# Side-chain swaps in a minibinder against a YlbF family regulator

The target is a YlbF family regulator.

Target sequence: MDAIEMFKRAAVALQTDERYLALDAARRANDENQELQDMIGEFNLARMDLNNEISKEERDEARVAELNTKVNTLYSQIMASEGMVAYNEAKTRAEAMISHIDAIINTAMNGGDPMLVEEPQGGCSGSCSTCGGCG

Starting binder: SREIKEEVLRKGREHARRMADPEKRRKGLETLDELEEAIRAGDRSKAILLTFEFIDVINDYDYMFIMHPMLQAYMN

Folding the sequences together gives this model.
């Protein structure tokens, strides 16, 4: 049995996993939320204005302070929005799944039993060296 | 602060390594390498421009978790 073929088949299952689908759904919901997109657009324009002012040889410090306040205010509103909170929650769950898969693969490559690998708990993961390869 | 700049670079590289598009992955990591060099050289204007270049490569919601703290680090 070819290991690469088996991993490809496992990856297909990943694309139908509820954690993957929830992340994809959260992304699409945000893409379709015009109020959120308008705030993100305004935030990006404010960042461009701030970058332009900071890059000047003789910049207007009052304008820099005003733009920095605007950028921070928009950032806080965006990140507190229902859509961005939901996206972050879905992202965290999907990343935990990927970390678990990484630990399984790393354990197998180091001669351990991949069937015994449990989900990493924050302080150590399959991509980290602290738990026998973490770090 | 220096600690904030290092954390943002680490998170940026983590994100870039997971991008599905190999060219975005390569360009993202290259841009962050150049950004790190600009930060070490104290070239603030270049660091800001490279931050925007990295944002264009990412072009997704995840940049909100990376970019804003990075820009705040340059302002301080």
């Amino acid at each position: 049995m070819d290991a690469i073929e088996m991993f490809k088949r496992a990856a297909v299952a990943l694309q139908t996993d509820e954690r993957y689908l929830a992340l994809d759904a959260a992304r699409r919901a945000n893409d379709e939320n015009q109020e959120l997109q308008d705030m993100i657009g305004e935030f990006n324009l404010a960042r461009m204005d701030l970058n332009n002012e900071i890059s000047k040889e003789e910049r207007d410090e009052a304008r820099v302070a005003e733009l920095n306040t605007k950028v921070n205010t928009l950032y806080s509103q965006i990140m507190a929005s229902e859509g961005m909170v939901a996206y972050n929650e879905a992202k965290t769950r999907a990343e935990a799944m990927i970390s678990h898969i990484d630990a399984i693969i790393n354990t197998a490559m180091n001669g351990g039993d991949p069937m015994l690998v449990e989900e990493p708990q924050g302080g150590c993961s399959g991509s980290c060296s602290t738990c026998g390869g973490c770090g | 602060s220096r600690e904030i700049k290092e954390e943002v670079l680490r998170k940026g590289r983590e994100h870039a390594r997971r991008m599905a598009d190999p060219e975005k992955r390569r360009k993202g990591l290259e841009t962050l390498d150049e950004l790190e060099e600009a930060i070490r050289a104290g070239d603030r204007s270049k660091a800001i421009l490279l931050t925007f270049e990295f944002i264009d490569v990412i072009n997704d919601y995840d940049y909100m978790f990376i970019m804003h703290p990075m820009l705040q680090a340059y302002m301080n």

Every structure and every effect on binding here is a computational prediction, not a measurement.

## 1. S45D+F52M

Both swaps sit in binder helix 3, where Ser45 has no stable contact and Phe52 rests against target Arg47 and Asn51. With the starting design as the baseline, the pair raises predicted affinity and becomes the parent for the next design.

Met52 keeps both partners, and Asp45 reaches target Ile54, while binder Tyr63 loses its hydrogen bond to target Asn44. The added contact or the more flexible methionine could help, but the two effects cannot be separated.

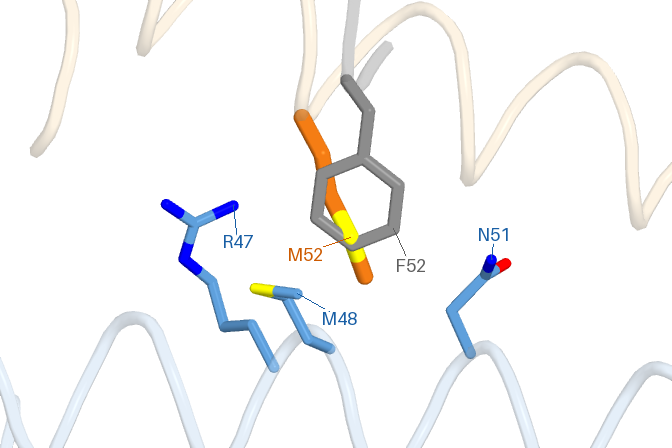
F52M beside target Arg47, Met48 and Asn51, with the old side chain in gray, the new one in orange and target residues in blue. Only one of the repeated predictions is pictured each time, with dashes for its possible hydrogen bonds; the discussion ignores those that don't recur across predictions.

## 2. D45F

The parent's Asp45 leans on target Ile54. Following D45F, the binder is expected to hold the target about as tightly as before, so Asp45 stays.

The ring touches target Ile54 and Arg59, and binder Tyr63 regains its bond to Asn44. The extra nonpolar surface apparently offers no net advantage over a small acid.

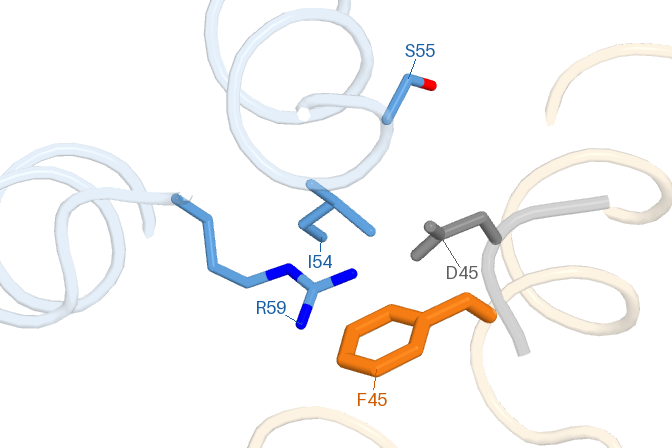
D45F with target Ile54, Ser55 and Arg59.

## 3. Y74L

Tyr74, in binder helix 4, makes no lasting contact with the target. Relative to the parent, Y74L is predicted to bind better, and it is carried forward.

Leu74 makes no lasting contact either, though the bond from binder Tyr63 to target Asn44 returns. Leucine favors helices, so an indirect effect is plausible, but its own contacts don't explain the gain.

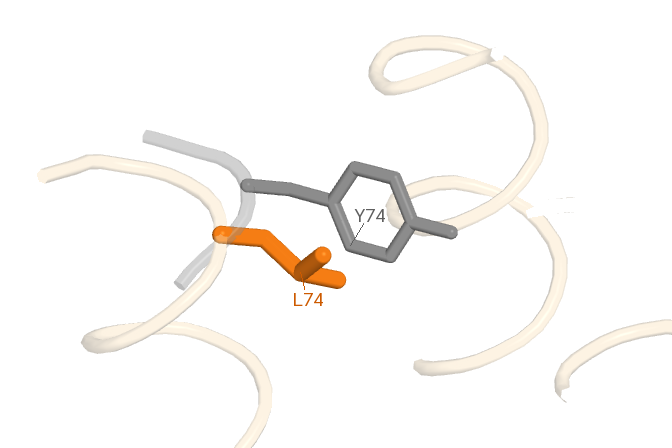
Y74L, with no target residue near enough to show.

## 4. L49Y

Leu49, in binder helix 3, only grazes target Asn51 and Ser55. Checked in silico, L49Y looks like a wash and is not kept.

Tyr49 just brushes Asn51, so the larger side chain seems to find nothing more to hold.

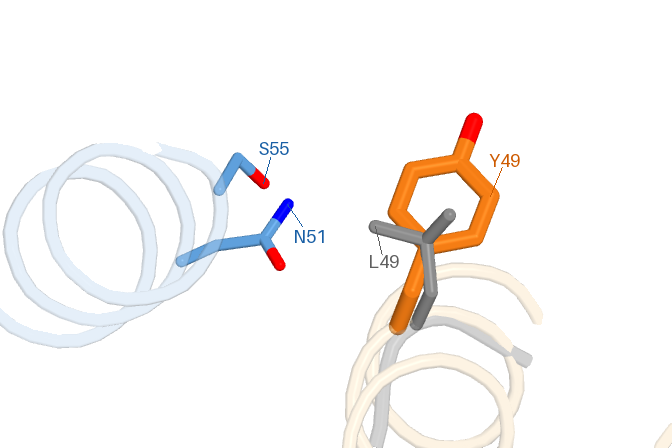
L49Y near target Asn51 and Ser55.

## 5. D45F+Q72H

In the current parent, Asp45 forms a salt bridge with target Arg59, and Gln72 in helix 4 hydrogen-bonds to target Asn72. Against that baseline, the pair lowers computed affinity and is dropped.

Phe45 lies against target Ile54 and Arg59 but cannot pair charges, and His72 has no regular partner. D45F alone is neutral in design 2, which casts suspicion on Q72H. That earlier parent lacks the salt bridge, however, so either loss could matter.

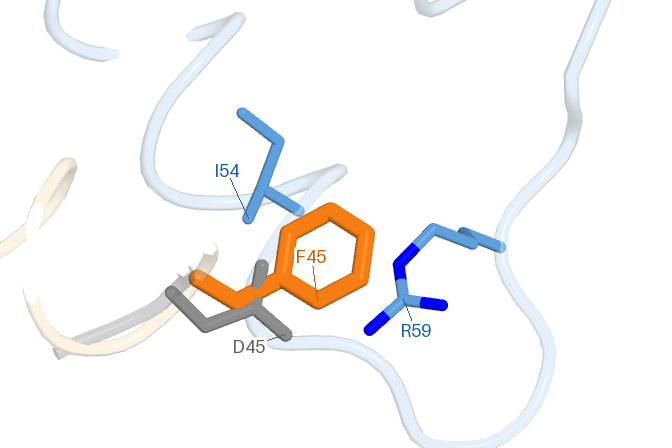
The D45F swap beside target Ile54 and Arg59.

## 6. H68W

His68, in binder helix 4, touches target Phe43 and Tyr75 and hydrogen-bonds to Asn72. After H68W, modelled binding is about as tight as the parent's, and His68 stays.

The binder shifts, with Trp68 meeting target Tyr75 and Ser76 and making a backbone hydrogen bond to Tyr75. Binder helix 3 gains some contacts and loses others, so the changes may simply cancel.

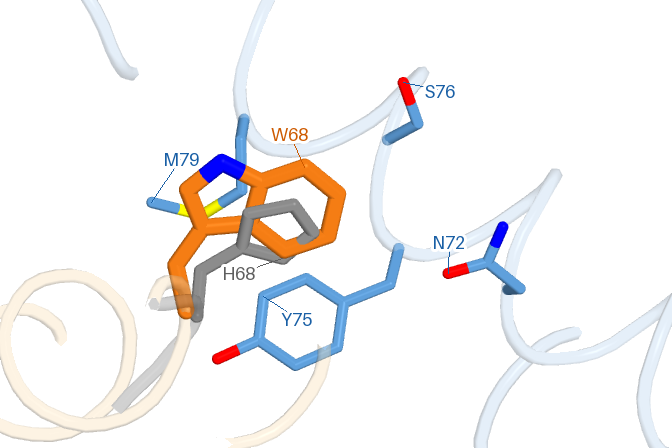
H68W with target Asn72, Tyr75, Ser76 and Met79, the old binder overlaid on the new pose.

## 7. Y61M

Tyr61, in binder helix 4, nestles among target Arg27, Asn30, Ile40, Met84 and Tyr87, and hydrogen-bonds to Asp31 and Gln37. Relative to the parent, Y61M is predicted to bind about the same, so Tyr61 remains.

Met61 retains only the packing with Asn30, Met84 and Tyr87. Perhaps filling that space matters more than the hydrogen bonds, which must compete with water.

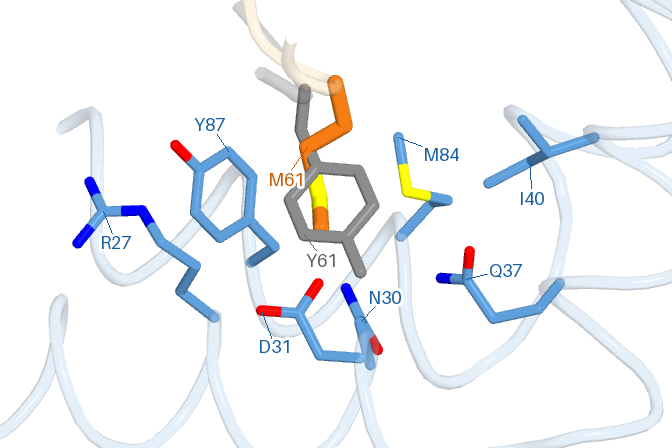
Y61M among target Arg27, Asn30, Asp31, Gln37, Ile40, Met84 and Tyr87.

## 8. M52W

The parent's Met52 sits against target Asn51. Checked in silico, M52W looks like a downgrade and is set aside.

Trp52 reaches target Phe43 and Arg47 as well as Asn51. Meanwhile binder Ile55 comes off Arg47, and binder Tyr63 and Gln72 lose their hydrogen bonds. The bulky indole may win its contacts at the expense of other residues.

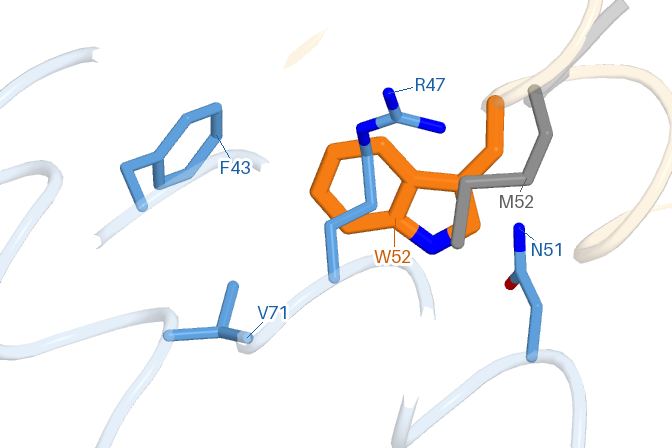
M52W with target Phe43, Arg47, Asn51 and Val71.

## 9. I48Q

Ile48, in binder helix 3, makes a hydrophobic contact with target Ile54. With the parent as the baseline, I48Q sharply lowers predicted affinity, so Ile48 stays.

Gln48 leaves Ile54 and hydrogen-bonds to target Asn51, with no contact changes elsewhere. An amide is costly to pull out of water, and its new bond probably cannot repay the lost nonpolar packing.

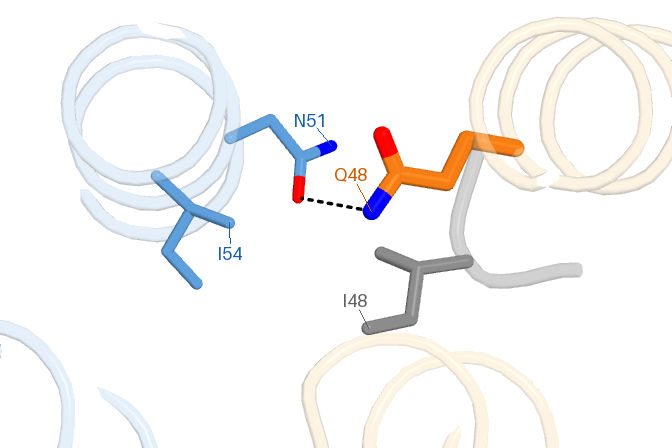
I48Q beside target Asn51 and Ile54.

## 10. F65R

Phe65, in binder helix 4, contacts target Met79, Met84, Tyr87 and Asn88. Following F65R, the design is expected to bind much more tightly, and it becomes the parent.

Arg65 still lies along Met79, hydrogen-bonds to Asn88, and takes over from binder Met64 in making a backbone hydrogen bond to target Tyr75. Binder Met52 also gains a backbone bond to target Arg47. Arginine likely suits this mixed surface, offering an aliphatic stem to the methionine and a polar tip to the asparagine.

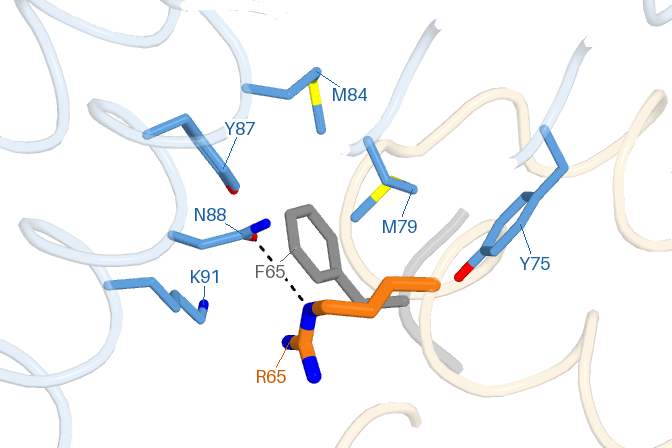
F65R among target Tyr75, Met79, Met84, Tyr87, Asn88 and Lys91.

## 11. D45G+D62E

Binder Asp45 touches target Ile54 and pairs with Arg59. Binder Asp62, in helix 4, fits against target Tyr87 and Lys91, making a hydrogen bond and a salt bridge respectively. Relative to the parent, this design is predicted to bind far worse, and both aspartates stay.

Gly45 loses both partners. Glu62 keeps the polar bonds but loses the packing and brings its charge near target Glu95. That repulsion, the missing contacts and glycine's poor helix propensity could all contribute.

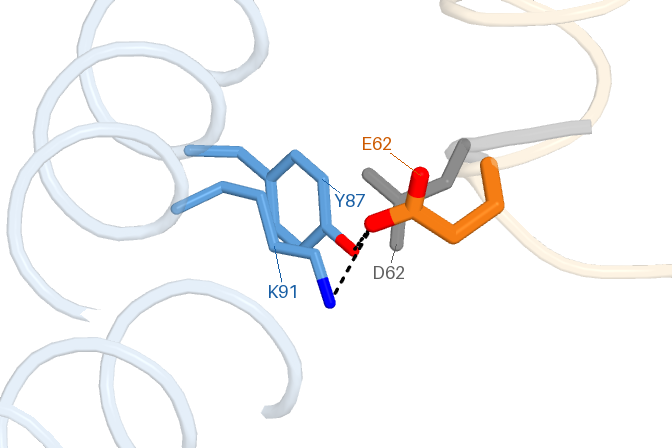
The D62E swap with target Tyr87 and Lys91.

## 12. E14I+R65F

Glu14, in binder helix 1, has no consistent target partner, while Arg65 engages target Tyr75, Met79 and Asn88. Checked in silico, the pair looks like a step down, and the parent stands.

Ile14 finds no partner either. Phe65 resumes its earlier packing without arginine's hydrogen bonds, and binder Met52 loses its backbone bond. Design 10 makes the reversion the likelier cause, though E14I is not tested alone.

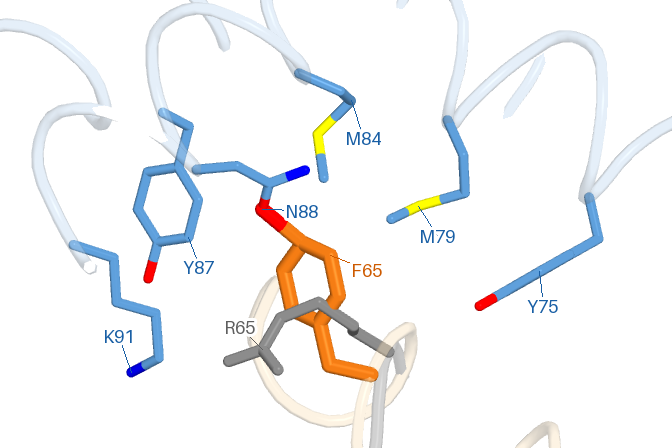
The R65F swap among target Tyr75, Met79, Met84, Tyr87, Asn88 and Lys91.

## 13. D56W+H68I

Asp56, in binder helix 3, forms a salt bridge with target Arg47, and binder His68 still engages target Phe43, Asn72 and Tyr75. Taking the parent as the baseline, the swaps greatly reduce modelled affinity, and neither is kept.

Trp56 makes no stable contact, while Ile68 keeps both aromatic neighbors but loses the bond to Asn72. Design 6 gives up that bond without penalty, so the salt bridge may be the larger loss, although neither swap is isolated.

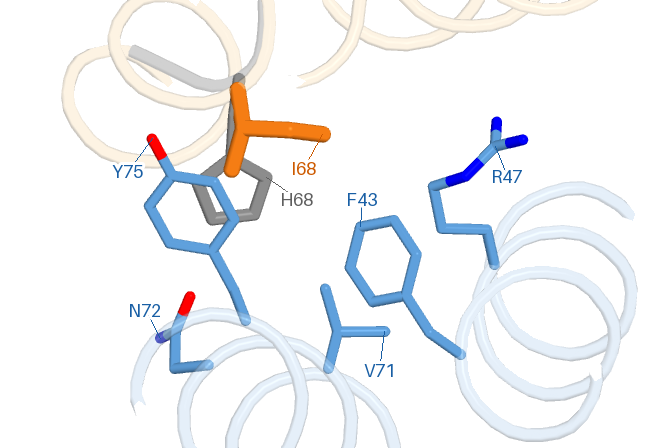
The H68I swap with target Phe43, Arg47, Val71, Asn72 and Tyr75.

## 14. L49Q+M75N

Binder Leu49 now rests on target Asn51, and Met75, in binder helix 4, on target Asn68. Following these swaps, the design is predicted to bind much less tightly and is discarded.

Gln49 hydrogen-bonds to target Ser55 and Asn75 to target Asn68, while binder His68 loses touch with target Phe43. As in design 9, trading nonpolar packing for amide hydrogen bonds seems costly, though each swap's share is unknown.

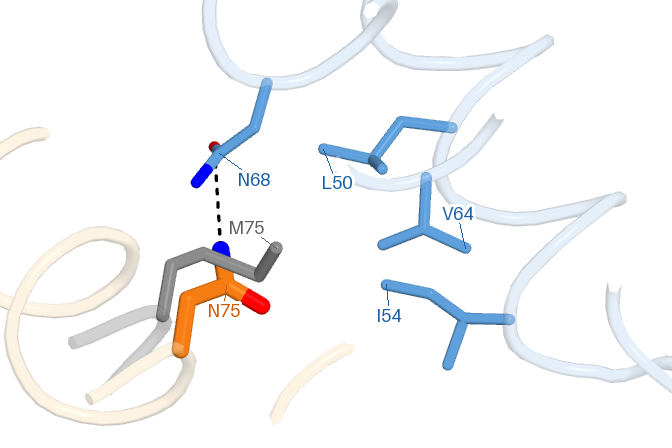
The M75N swap near target Leu50, Ile54, Val64 and Asn68.

## 15. Y63A

Tyr63, in binder helix 4, has no persistent target contact in this parent. By comparison, Y63A is computed to bind better, and it is carried forward.

Ala63 only skims target Tyr75, but the binder repositions. Its Ile55 moves from target Arg47 to Tyr75, its Asp56 and Tyr61 add packing on target Arg47 and Asp31, and its Met52 loses contacts. Removing a large, idle ring may let the helices settle more favorably.

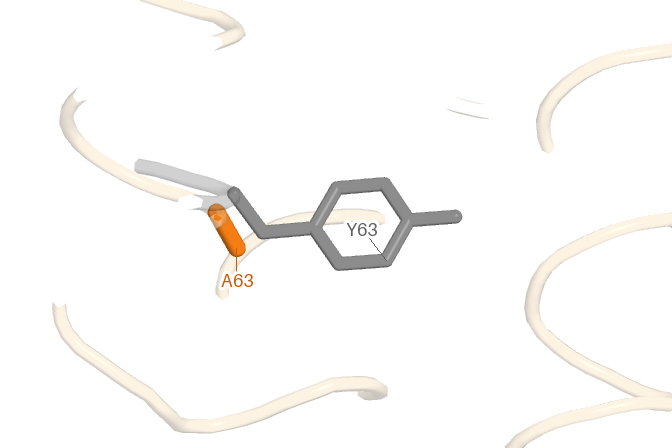
Y63A, with no target residue within drawing range.

## 16. L71F

Leu71, in binder helix 4, leans against target Tyr75. Checked in silico, L71F looks like an even trade, so Leu71 stays.

Phe71 spreads across target Val71, Asn72 and Tyr75. Binder Met75 loses its packing on Val71, as does binder Asp56 on target Arg47, which may offset the ring's wider reach.

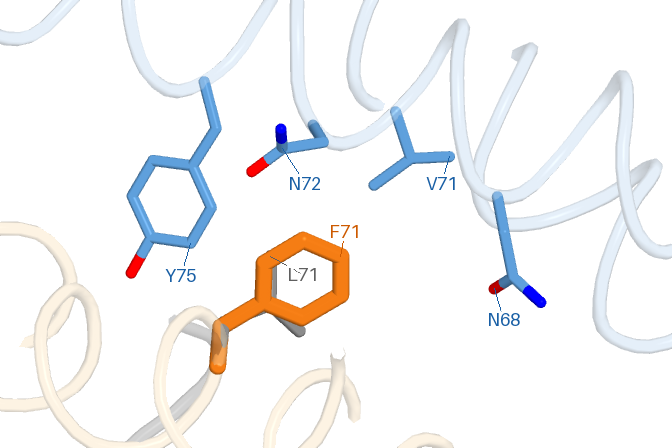
L71F with target Asn68, Val71, Asn72 and Tyr75.

## 17. K11Q+M64V

Lys11, in binder helix 1, has no regular target contact. Met64, in binder helix 4, touches target Phe43, Tyr75 and Ile78 and again makes a backbone hydrogen bond to Tyr75. With the parent as the baseline, the pair raises predicted affinity and is kept.

Gln11 remains unengaged, and Val64 retains just the packing with Phe43 and Tyr75. The binder shifts, bringing its Ile48 onto target Ile54 and its Met52 onto target Asn51. The shorter valine may allow this seating, but K11Q also changes the binder's charge, so neither gets sole credit.

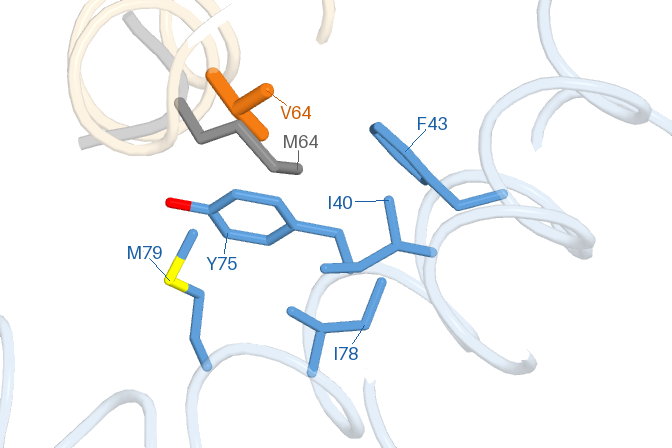
The M64V swap among target Ile40, Phe43, Tyr75, Ile78 and Met79.

## What this target wants from a binder

Design 17 is the best overall. It carries K11Q+S45D+F52M+Y63A+M64V+F65R+Y74L and is predicted to bind far better than the start, with a confidently modelled interface.

Final binder: SREIKEEVLRQGREHARRMADPEKRRKGLETLDELEEAIRAGDRDKAILLTMEFIDVINDYDAVRIMHPMLQALMN

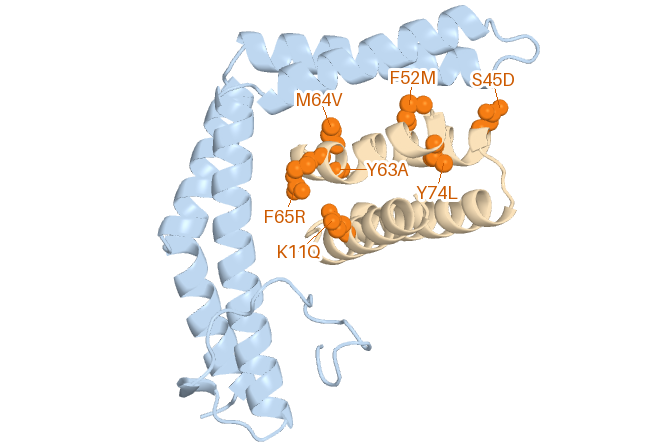
The final complex, with the target in pale blue, the binder in pale orange and side chains that differ from the start as orange spheres.

Binder helices 3 and 4 carry most of the interface. On helix 3, the predictions favor nonpolar Ile48, Leu49 and Met52 along the target stretch from Arg47 to Ile54, with the clearest evidence for Ile48. Acids at binder positions 45 and 56 flank that patch and pair with target Arg59 and Arg47.

On helix 4, they most clearly favor Arg65 reaching target Asn88. The best design also has Asp62 at target Tyr87 and Lys91, a small residue at 63, compact Val64 against target Phe43 and Tyr75, leucine at 74, and Met75 on target Asn68. Binder positions 49, 61, 68 and 71 each tolerate a different aromatic or nonpolar side chain without improving.

The predictions disfavor glutamine at 48 and tryptophan at 52. Paired swaps also argue for caution about removing the flanking acids, lengthening Asp62, or putting amides at 49 and 75. Across these designs, matching the local chemistry appears to count for more than adding contacts.